# A nanobody against glycine cleavage system H protein 1

The target is the lipoyl-binding domain of glycine cleavage system H protein 1 from Pseudomonas putida: SVTVGITAYAQNALGDVVFVQLPELQQYEKGNEASTVESVKAASGVYMPLTGEVVEVNGQLEDSPELVNEDPMGEGWFFRFI

The starting nanobody is: QVQLQESGGGLVQAGGSLRLSCAASAADFGDLGLGWYRQAPGKERAAAAAATPDGDTTAADSVKGRFTISRDNAKNTVYLQMNSLKPEDTAVYYCAAEWGEIIGVIYWGQGTQVTVSS

Modelled complex:
Amino acid sequence: SVTVGITAYAQNALGDVVFVQLPELQQYEKGNEASTVESVKAASGVYMPLTGEVVEVNGQLEDSPELVNEDPMGEGWFFRFI
Amino acid sequence: QVQLQESGGGLVQAGGSLRLSCAASAADFGDLGLGWYRQAPGKERAAAAAATPDGDTTAADSVKGRFTISRDNAKNTVYLQMNSLKPEDTAVYYCAAEWGEIIGVIYWGQGTQVTVSS
Repeated sequence: SVTVGITAYAQNALGDVVFVQLPELQQYEKGNEASTVESVKAASGVYMPLTGEVVEVNGQLEDSPELVNEDPMGEGWFFRFI
Repeated sequence: QVQLQESGGGLVQAGGSLRLSCAASAADFGDLGLGWYRQAPGKERAAAAAATPDGDTTAADSVKGRFTISRDNAKNTVYLQMNSLKPEDTAVYYCAAEWGEIIGVIYWGQGTQVTVSS
């Protein structure tokens, strides 16, 4: 599986994350909007980077969206697809 | 697949400059986000500088004004110009290529050591 996480640009640009909408466990095509991230600075749609099936989501982000900022390369992952 | 190879690291005196290069093997390099991450001894890998496909750049506060990321789409290469280096900039620097804007899939290089002596 392939893990989706915060990009380098977003780590430097994004303020505190306050809400994450995680995707459904289903097939998506490249460019489909799969998720949403909201920070104190902005809200942004999250688009599938490649065609694939979402098989796992990080449910911790629903209660603890700050993990995206605090542990971006560890517990702050968003979802996995194949 | 994206493969990345860093070069240009080394030992430099505080106040000095280095330019890191990263050659990418990717069919659609111009569509990738690009980044330089660094991992100092005992710390987590963190983003230092990044460039979007559209040419927007950002940098961590600790390096802002000193480090400049640039990209050459014709050569499939990303650069990090590091000026006014400080001992705390000592780290392994990793090139990254990213499918996505805010979140995405990240491909990593093997890293190149930069050591800044006082």

The site spans the target's first strand (Val2 to Ile6), Thr7, the following helix (Ala8 to Asn12) and nearby nonpolar residues, including Val46, Met73, Phe78 and Phe81. The nanobody's CDR3 loop lies along the strand, while CDR2 and part of the framework meet the helix. Numbering is sequential along each chain, with no antibody scheme. All structures and binding effects come from assessing modelled interfaces, and none is measured. Each mutant is compared with the parent sequence, the best design up to that point.

1. With Glu101Gln and Ile106Phe in CDR3, computed binding goes down. In the parent, the backbone of Glu101 hydrogen-bonds to target Thr7, and Ile106 grazes target Ile6 and Thr7. The mutant cannot be placed reliably, and the loss could come from either replacement.

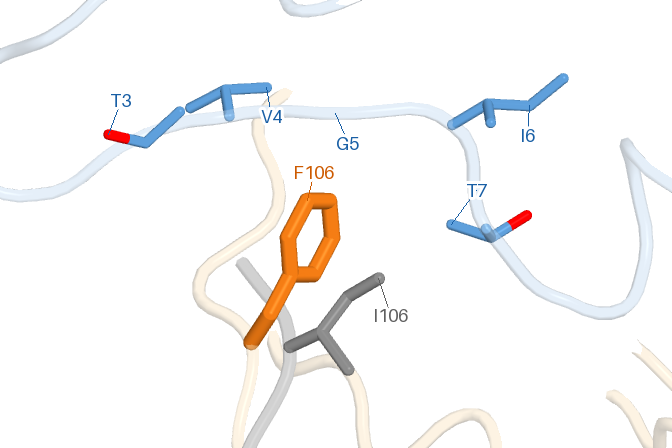
Ile106Phe is overlaid on the parent's pose near target Thr3 to Thr7, with the old side chain gray, the new one orange and target residues blue. Only one of the repeated predictions is pictured each time, with dashes for its possible hydrogen bonds; a bond that most other predictions lack is treated as absent in the text.

2. The CDR2 mutant carrying Thr52Gly and Thr58Ile scores far below the parent sequence. Both threonines rest against target Tyr9, and Thr58 also meets target Asn12. No dependable pose emerges. Removing one side chain and the other's hydroxyl may weaken the hold on the helix.

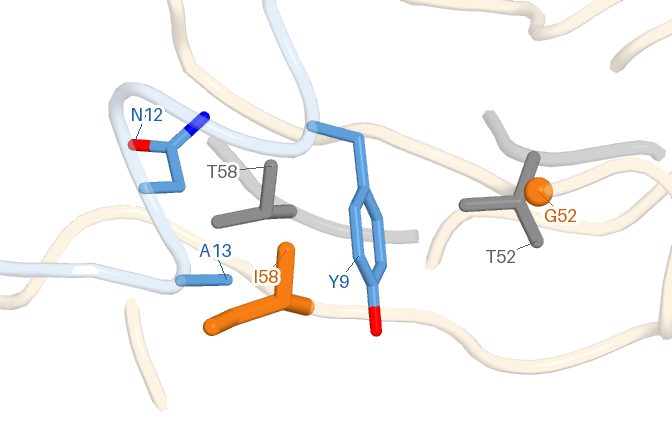
Thr52Gly and Thr58Ile are shown with target Tyr9, Asn12 and Ala13.

3. Val105Glu in CDR3 greatly reduces predicted binding. The valine sits against target Val2 and Phe81, whereas the mutant's position is uncertain. A carboxylate is probably costly here, since it would shed water without gaining a polar partner in these side chains.

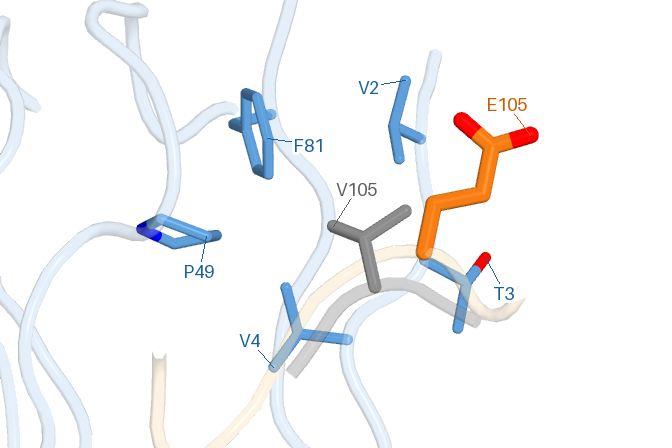
Val105Glu is overlaid on the parent's pose near target Val2, Pro49 and Phe81.

4. With Trp99Tyr in CDR3, computed binding goes up. The tryptophan only brushes target Pro49, while the tyrosine packs against target Leu50. The smaller ring may settle more easily on this nonpolar loop. Tyr99 joins the parent sequence.

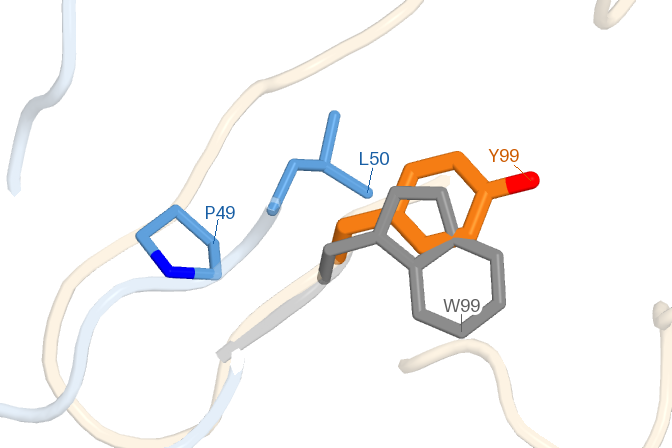
Trp99Tyr is shown with target Pro49 and Leu50.

5. Combining Glu98Leu and Tyr99Phe in CDR3 reduces predicted binding. Glu98 lies against target Thr7 and Ala8 and hydrogen-bonds to the Ala8 backbone. In the mutant's different pose, Leu98 merely skims Thr7, and Phe99 exchanges packing on target Leu50 for a light touch on Pro49. Both replacements remove polar groups, and their effects cannot be separated.

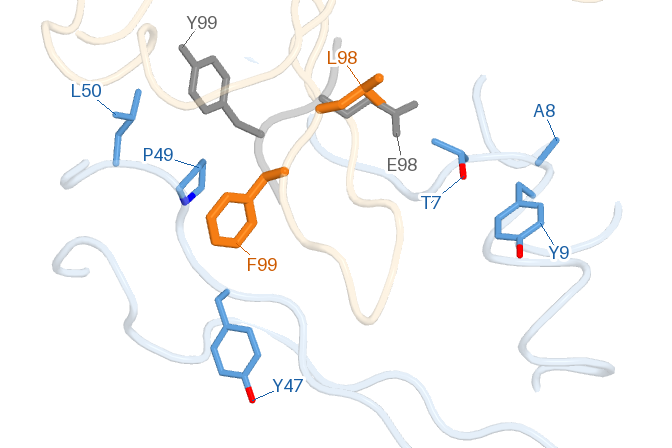
Glu98Leu and Tyr99Phe are shown with target Thr7, Ala8, Pro49 and Leu50.

6. Tyr99Phe paired with Ile102Leu, also in CDR3, scores below the parent. Ile102 forms backbone hydrogen bonds with target Thr7 and packs on Ala10, but Leu102 keeps no consistent contact. Phe99 again loses target Leu50, and binder Ile103 and Val105 lose target Phe79 and Phe81, respectively. Leucine's different branching may unsettle the loop, although Phe99 could also contribute.

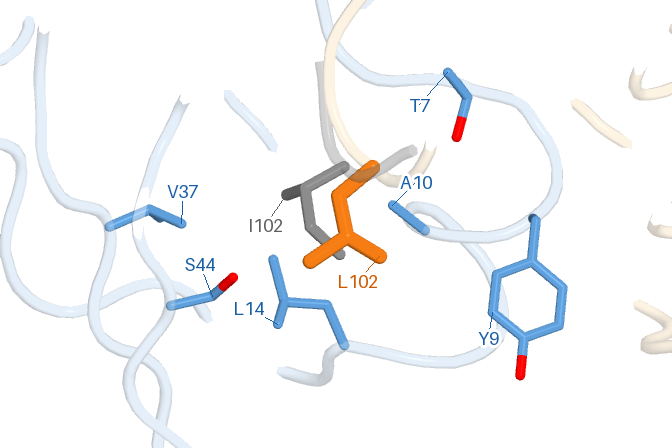
Ile102Leu is shown with target Thr7, Ala10, Leu14 and Ser44.

7. Glu101Ser leaves predicted binding essentially unchanged. Serine keeps the hydrogen bond to target Thr7, which uses the binder's backbone. The glutamate's length and charge therefore seem dispensable. The parent retains Glu101.

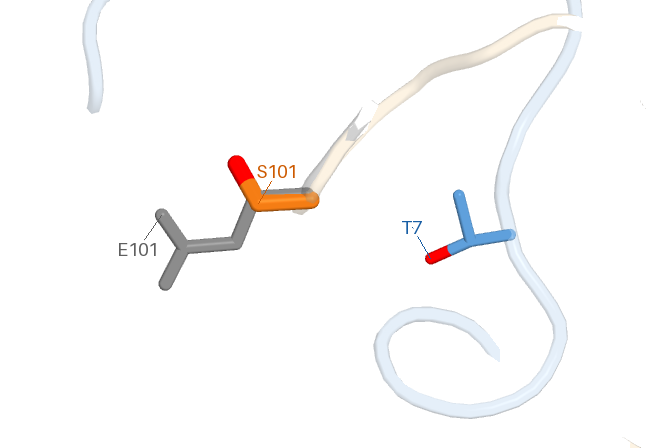
Glu101Ser is shown with target Thr7.

8. With Glu98Gly, computed binding goes down sharply. Glycine has no side chain to pack on target Thr7 and Ala8 or to bond with the Ala8 backbone, and no credible pose is found. The glutamate probably anchors CDR3 at the start of the helix, where exposed backbone NH groups suit a carboxylate.

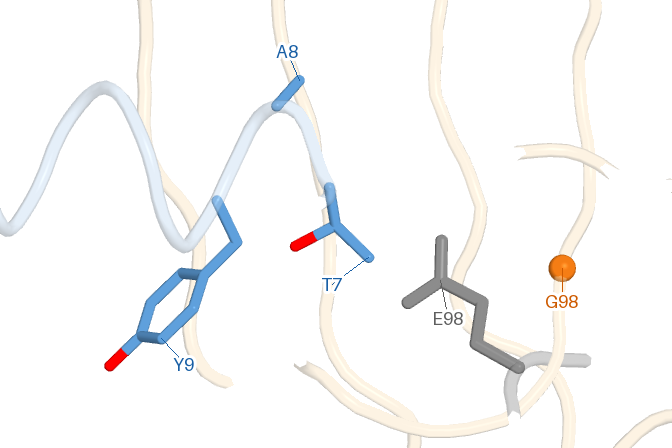
Glu98Gly is shown with target Thr7, Ala8 and Tyr9.

9. The CDR3 mutant Gly100Phe scores well below the parent. Gly100 makes only glancing contact with target Thr7 and Pro49, and the mutant has no reliable placement. There may be no room for a ring, or the loop may need a backbone conformation that glycine adopts most easily.

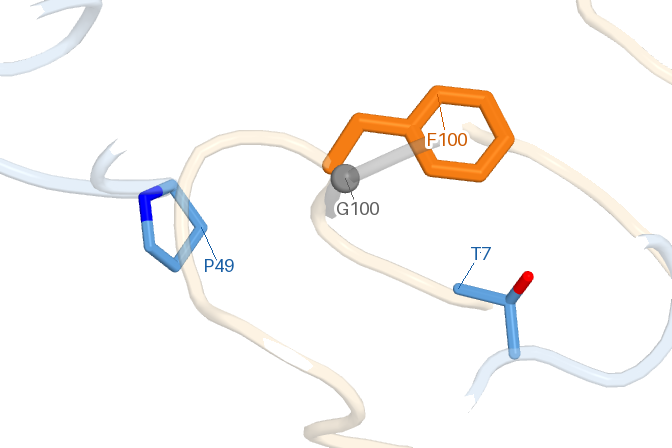
Gly100Phe is overlaid on the parent's pose near target Thr7 and Pro49.

10. With Ala59Ser in CDR2 and Glu101Asp, predicted binding is about the same. Ser59 brushes target Asn12 as alanine does, and Asp101 preserves the backbone bond to target Thr7. Both positions appear to tolerate modest changes, and neither replacement is kept.

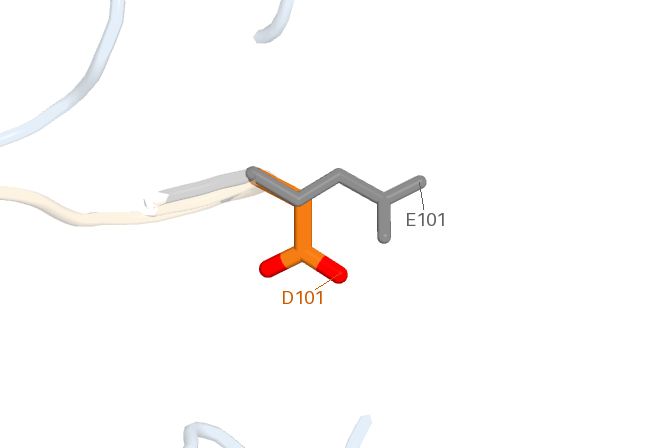
Glu101Asp is shown with no target residue near enough to draw.

11. Ile103Val and Val105Ala in CDR3 together improve predicted binding. Val103 keeps the isoleucine's contacts with target Gly5, Val46 and Phe78, loses Val4 and Phe79, and gains Val37. Ala105 trades packing on target Val2 and Phe81 for light contact with Val2, Thr3, Val4 and Pro49. Smaller nonpolar side chains may let the loop sit more comfortably along the strand, though neither is tested alone. Both enter the parent sequence.

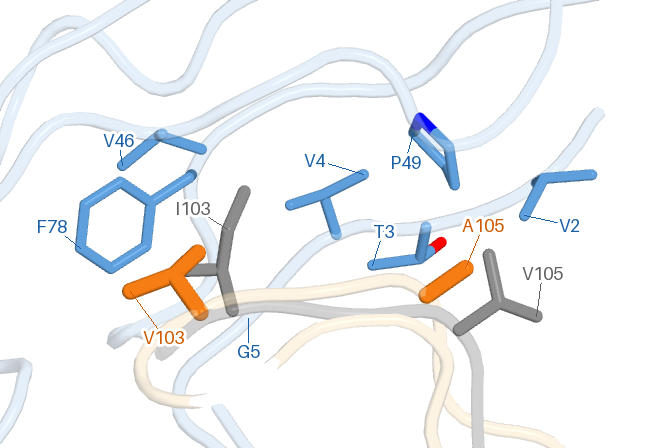
Ile103Val and Val105Ala are shown with target Val2 to Gly5, Val46, Pro49 and Phe78.

12. For Ala59Thr with Glu101Tyr, computed binding goes down steeply. The parent's light touch on target Asn12 and backbone bond to Thr7 give way to an uncertain pose. Both new side chains are bulkier than those tolerated earlier, but the contacts do not explain the loss.

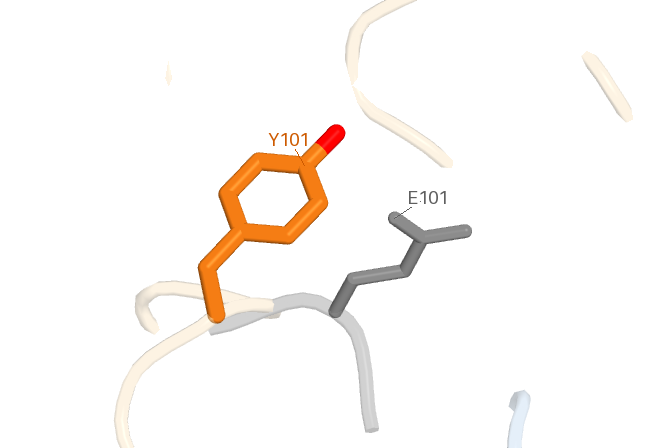
Glu101Tyr is overlaid on the parent's pose, with no target residue near enough to draw.

13. Ile102Val and Tyr107His in CDR3 leave predicted binding much reduced. In the current parent, Ile102 bonds to target Thr7 and packs against Ala10, Leu14 and Ser44, while Tyr107 rests on target Val2. The mutant cannot be positioned with confidence. Both replacements trim nonpolar surface, so either could be responsible.

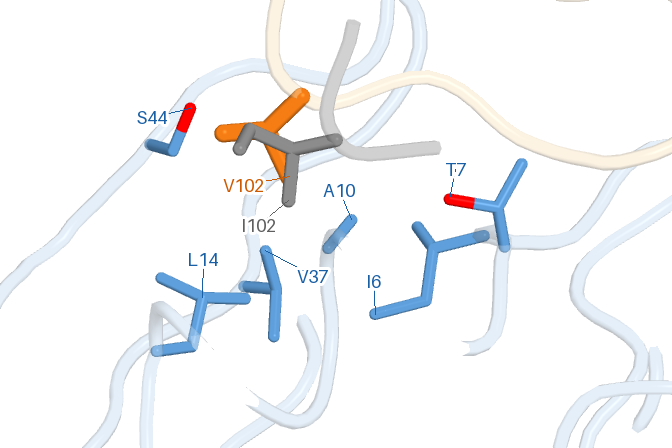
Ile102Val is shown with target Thr7, Ala10, Leu14 and Ser44.

14. The mutant with Ala59Ser and Ile102Ala scores far below the parent. It adopts another pose, in which Ser59 has no lasting contact and Ala102 only grazes target Ser44, without the bonds to Thr7. Because Ser59 is tolerated in mutant 10, the shortened side chain at 102 is the likelier cause.

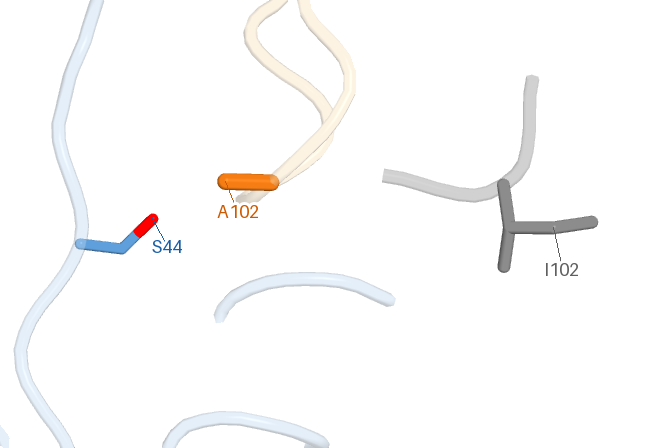
Ile102Ala is shown near target Ser44, with the parent overlaid on the mutant's pose.

15. Ile102Thr alone reduces predicted binding. The pose changes, and the threonine holds no stable contact with the target. Threonine is branched like isoleucine but smaller and polar. This suggests that isoleucine's packing on target Ala10 and Leu14 helps hold its backbone against Thr7.

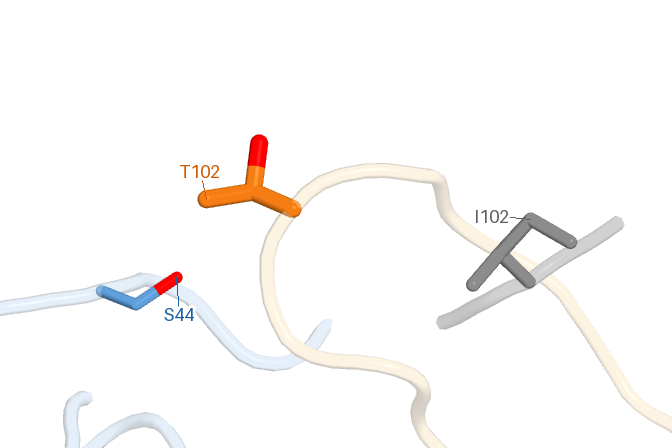
Ile102Thr is shown near target Ser44, with the parent overlaid on the mutant's pose.

16. With Gly104Leu and Ala105Leu in CDR3, computed binding goes down markedly. Gly104 pairs backbone to backbone with target Gly5. As the pose shifts, Leu104 pairs with target Thr7 instead, Leu105 moves onto Val46, and framework Tyr37 loses its hydrogen bond and packing with target Ala8. The added bulk apparently pushes the loop out of register with the strand.

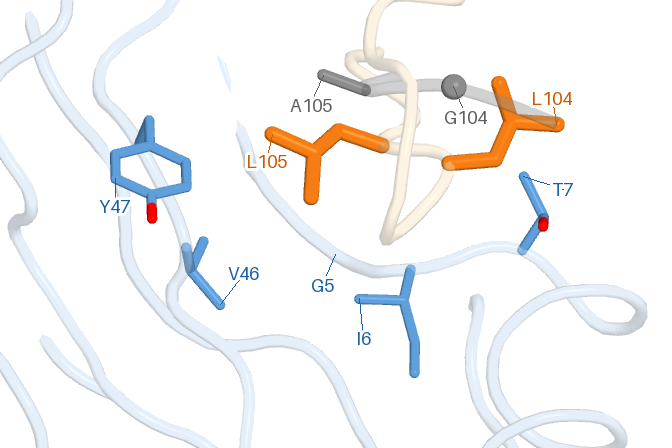
Gly104Leu and Ala105Leu are shown near target Gly5, Thr7 and Val46, with the parent overlaid on the mutant's pose.

17. With Leu32Tyr in CDR1 and Thr58Tyr in CDR2, predicted binding is greatly improved. Tyr58 keeps the packing on target Tyr9 and Asn12 and adds a hydrogen bond to Asn12. Tyr32 just reaches target Pro49, where leucine has no regular contact. Elsewhere, binder Tyr99 gains target Tyr47 and Met48, and Ile106 gains Gly5. The new bond and a better-seated CDR3 may both contribute, and the two replacements are kept together.

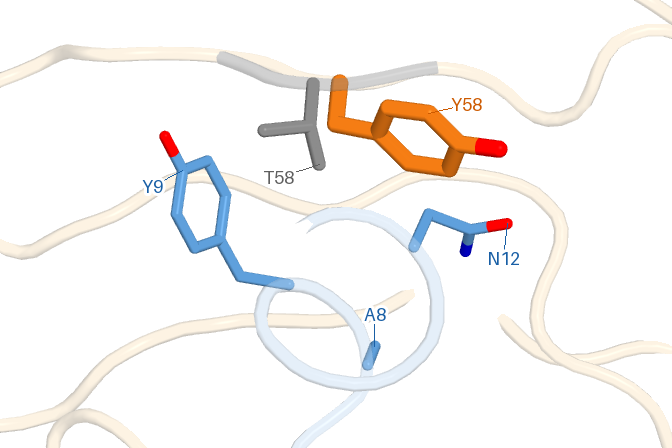
Thr58Tyr is shown with target Ala8, Tyr9 and Asn12.

The best design carries Leu32Tyr, Thr58Tyr, Trp99Tyr, Ile103Val and Val105Ala. Its interface is modelled with confidence, and its predicted binding is far above that of the start.

Its sequence is: QVQLQESGGGLVQAGGSLRLSCAASAADFGDYGLGWYRQAPGKERAAAAAATPDGDTYAADSVKGRFTISRDNAKNTVYLQMNSLKPEDTAVYYCAAEYGEIVGAIYWGQGTQVTVSS

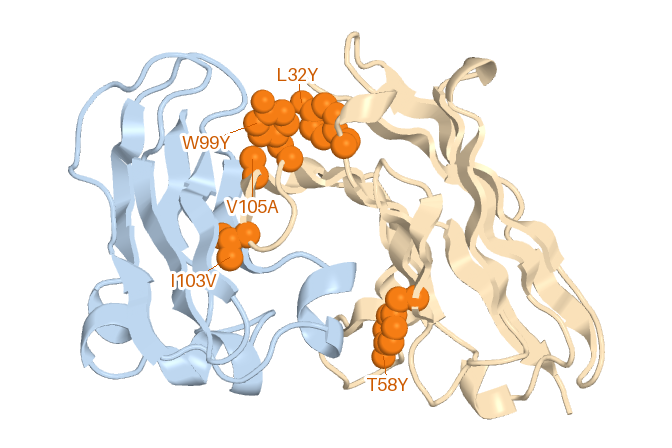
The final complex has the target in pale blue, the binder in pale orange and side chains differing from the start as orange spheres.

The predictions favor a CDR3 that pairs its backbone with the target's first strand and the residue after it: binder Ile106 with Thr3, Gly104 with Gly5, and Ile102 with Thr7. Position 102 appears to need isoleucine against target Ala10 and Leu14, as no mutant altering it matches its parent. The small nonpolar pair Val103 and Ala105 suits the surface around target Val46, Phe78 and Phe81, and Tyr99 suits the stretch from target Tyr47 to Pro49.

At the helix, the models favor keeping the hydrogen bonds from binder Glu98 and Tyr37 to the target's Ala8 backbone. They also favor Tyr58, introduced with Tyr32, whose side chain offers both packing on target Tyr9 and a bond to Asn12. Binder positions 59 and 101 accept small polar side chains with no predicted gain. The changes to avoid are bulk at Gly100, paired bulk at 104 and 105, a negative charge at 105, and loss of the side chains at 98 and 102.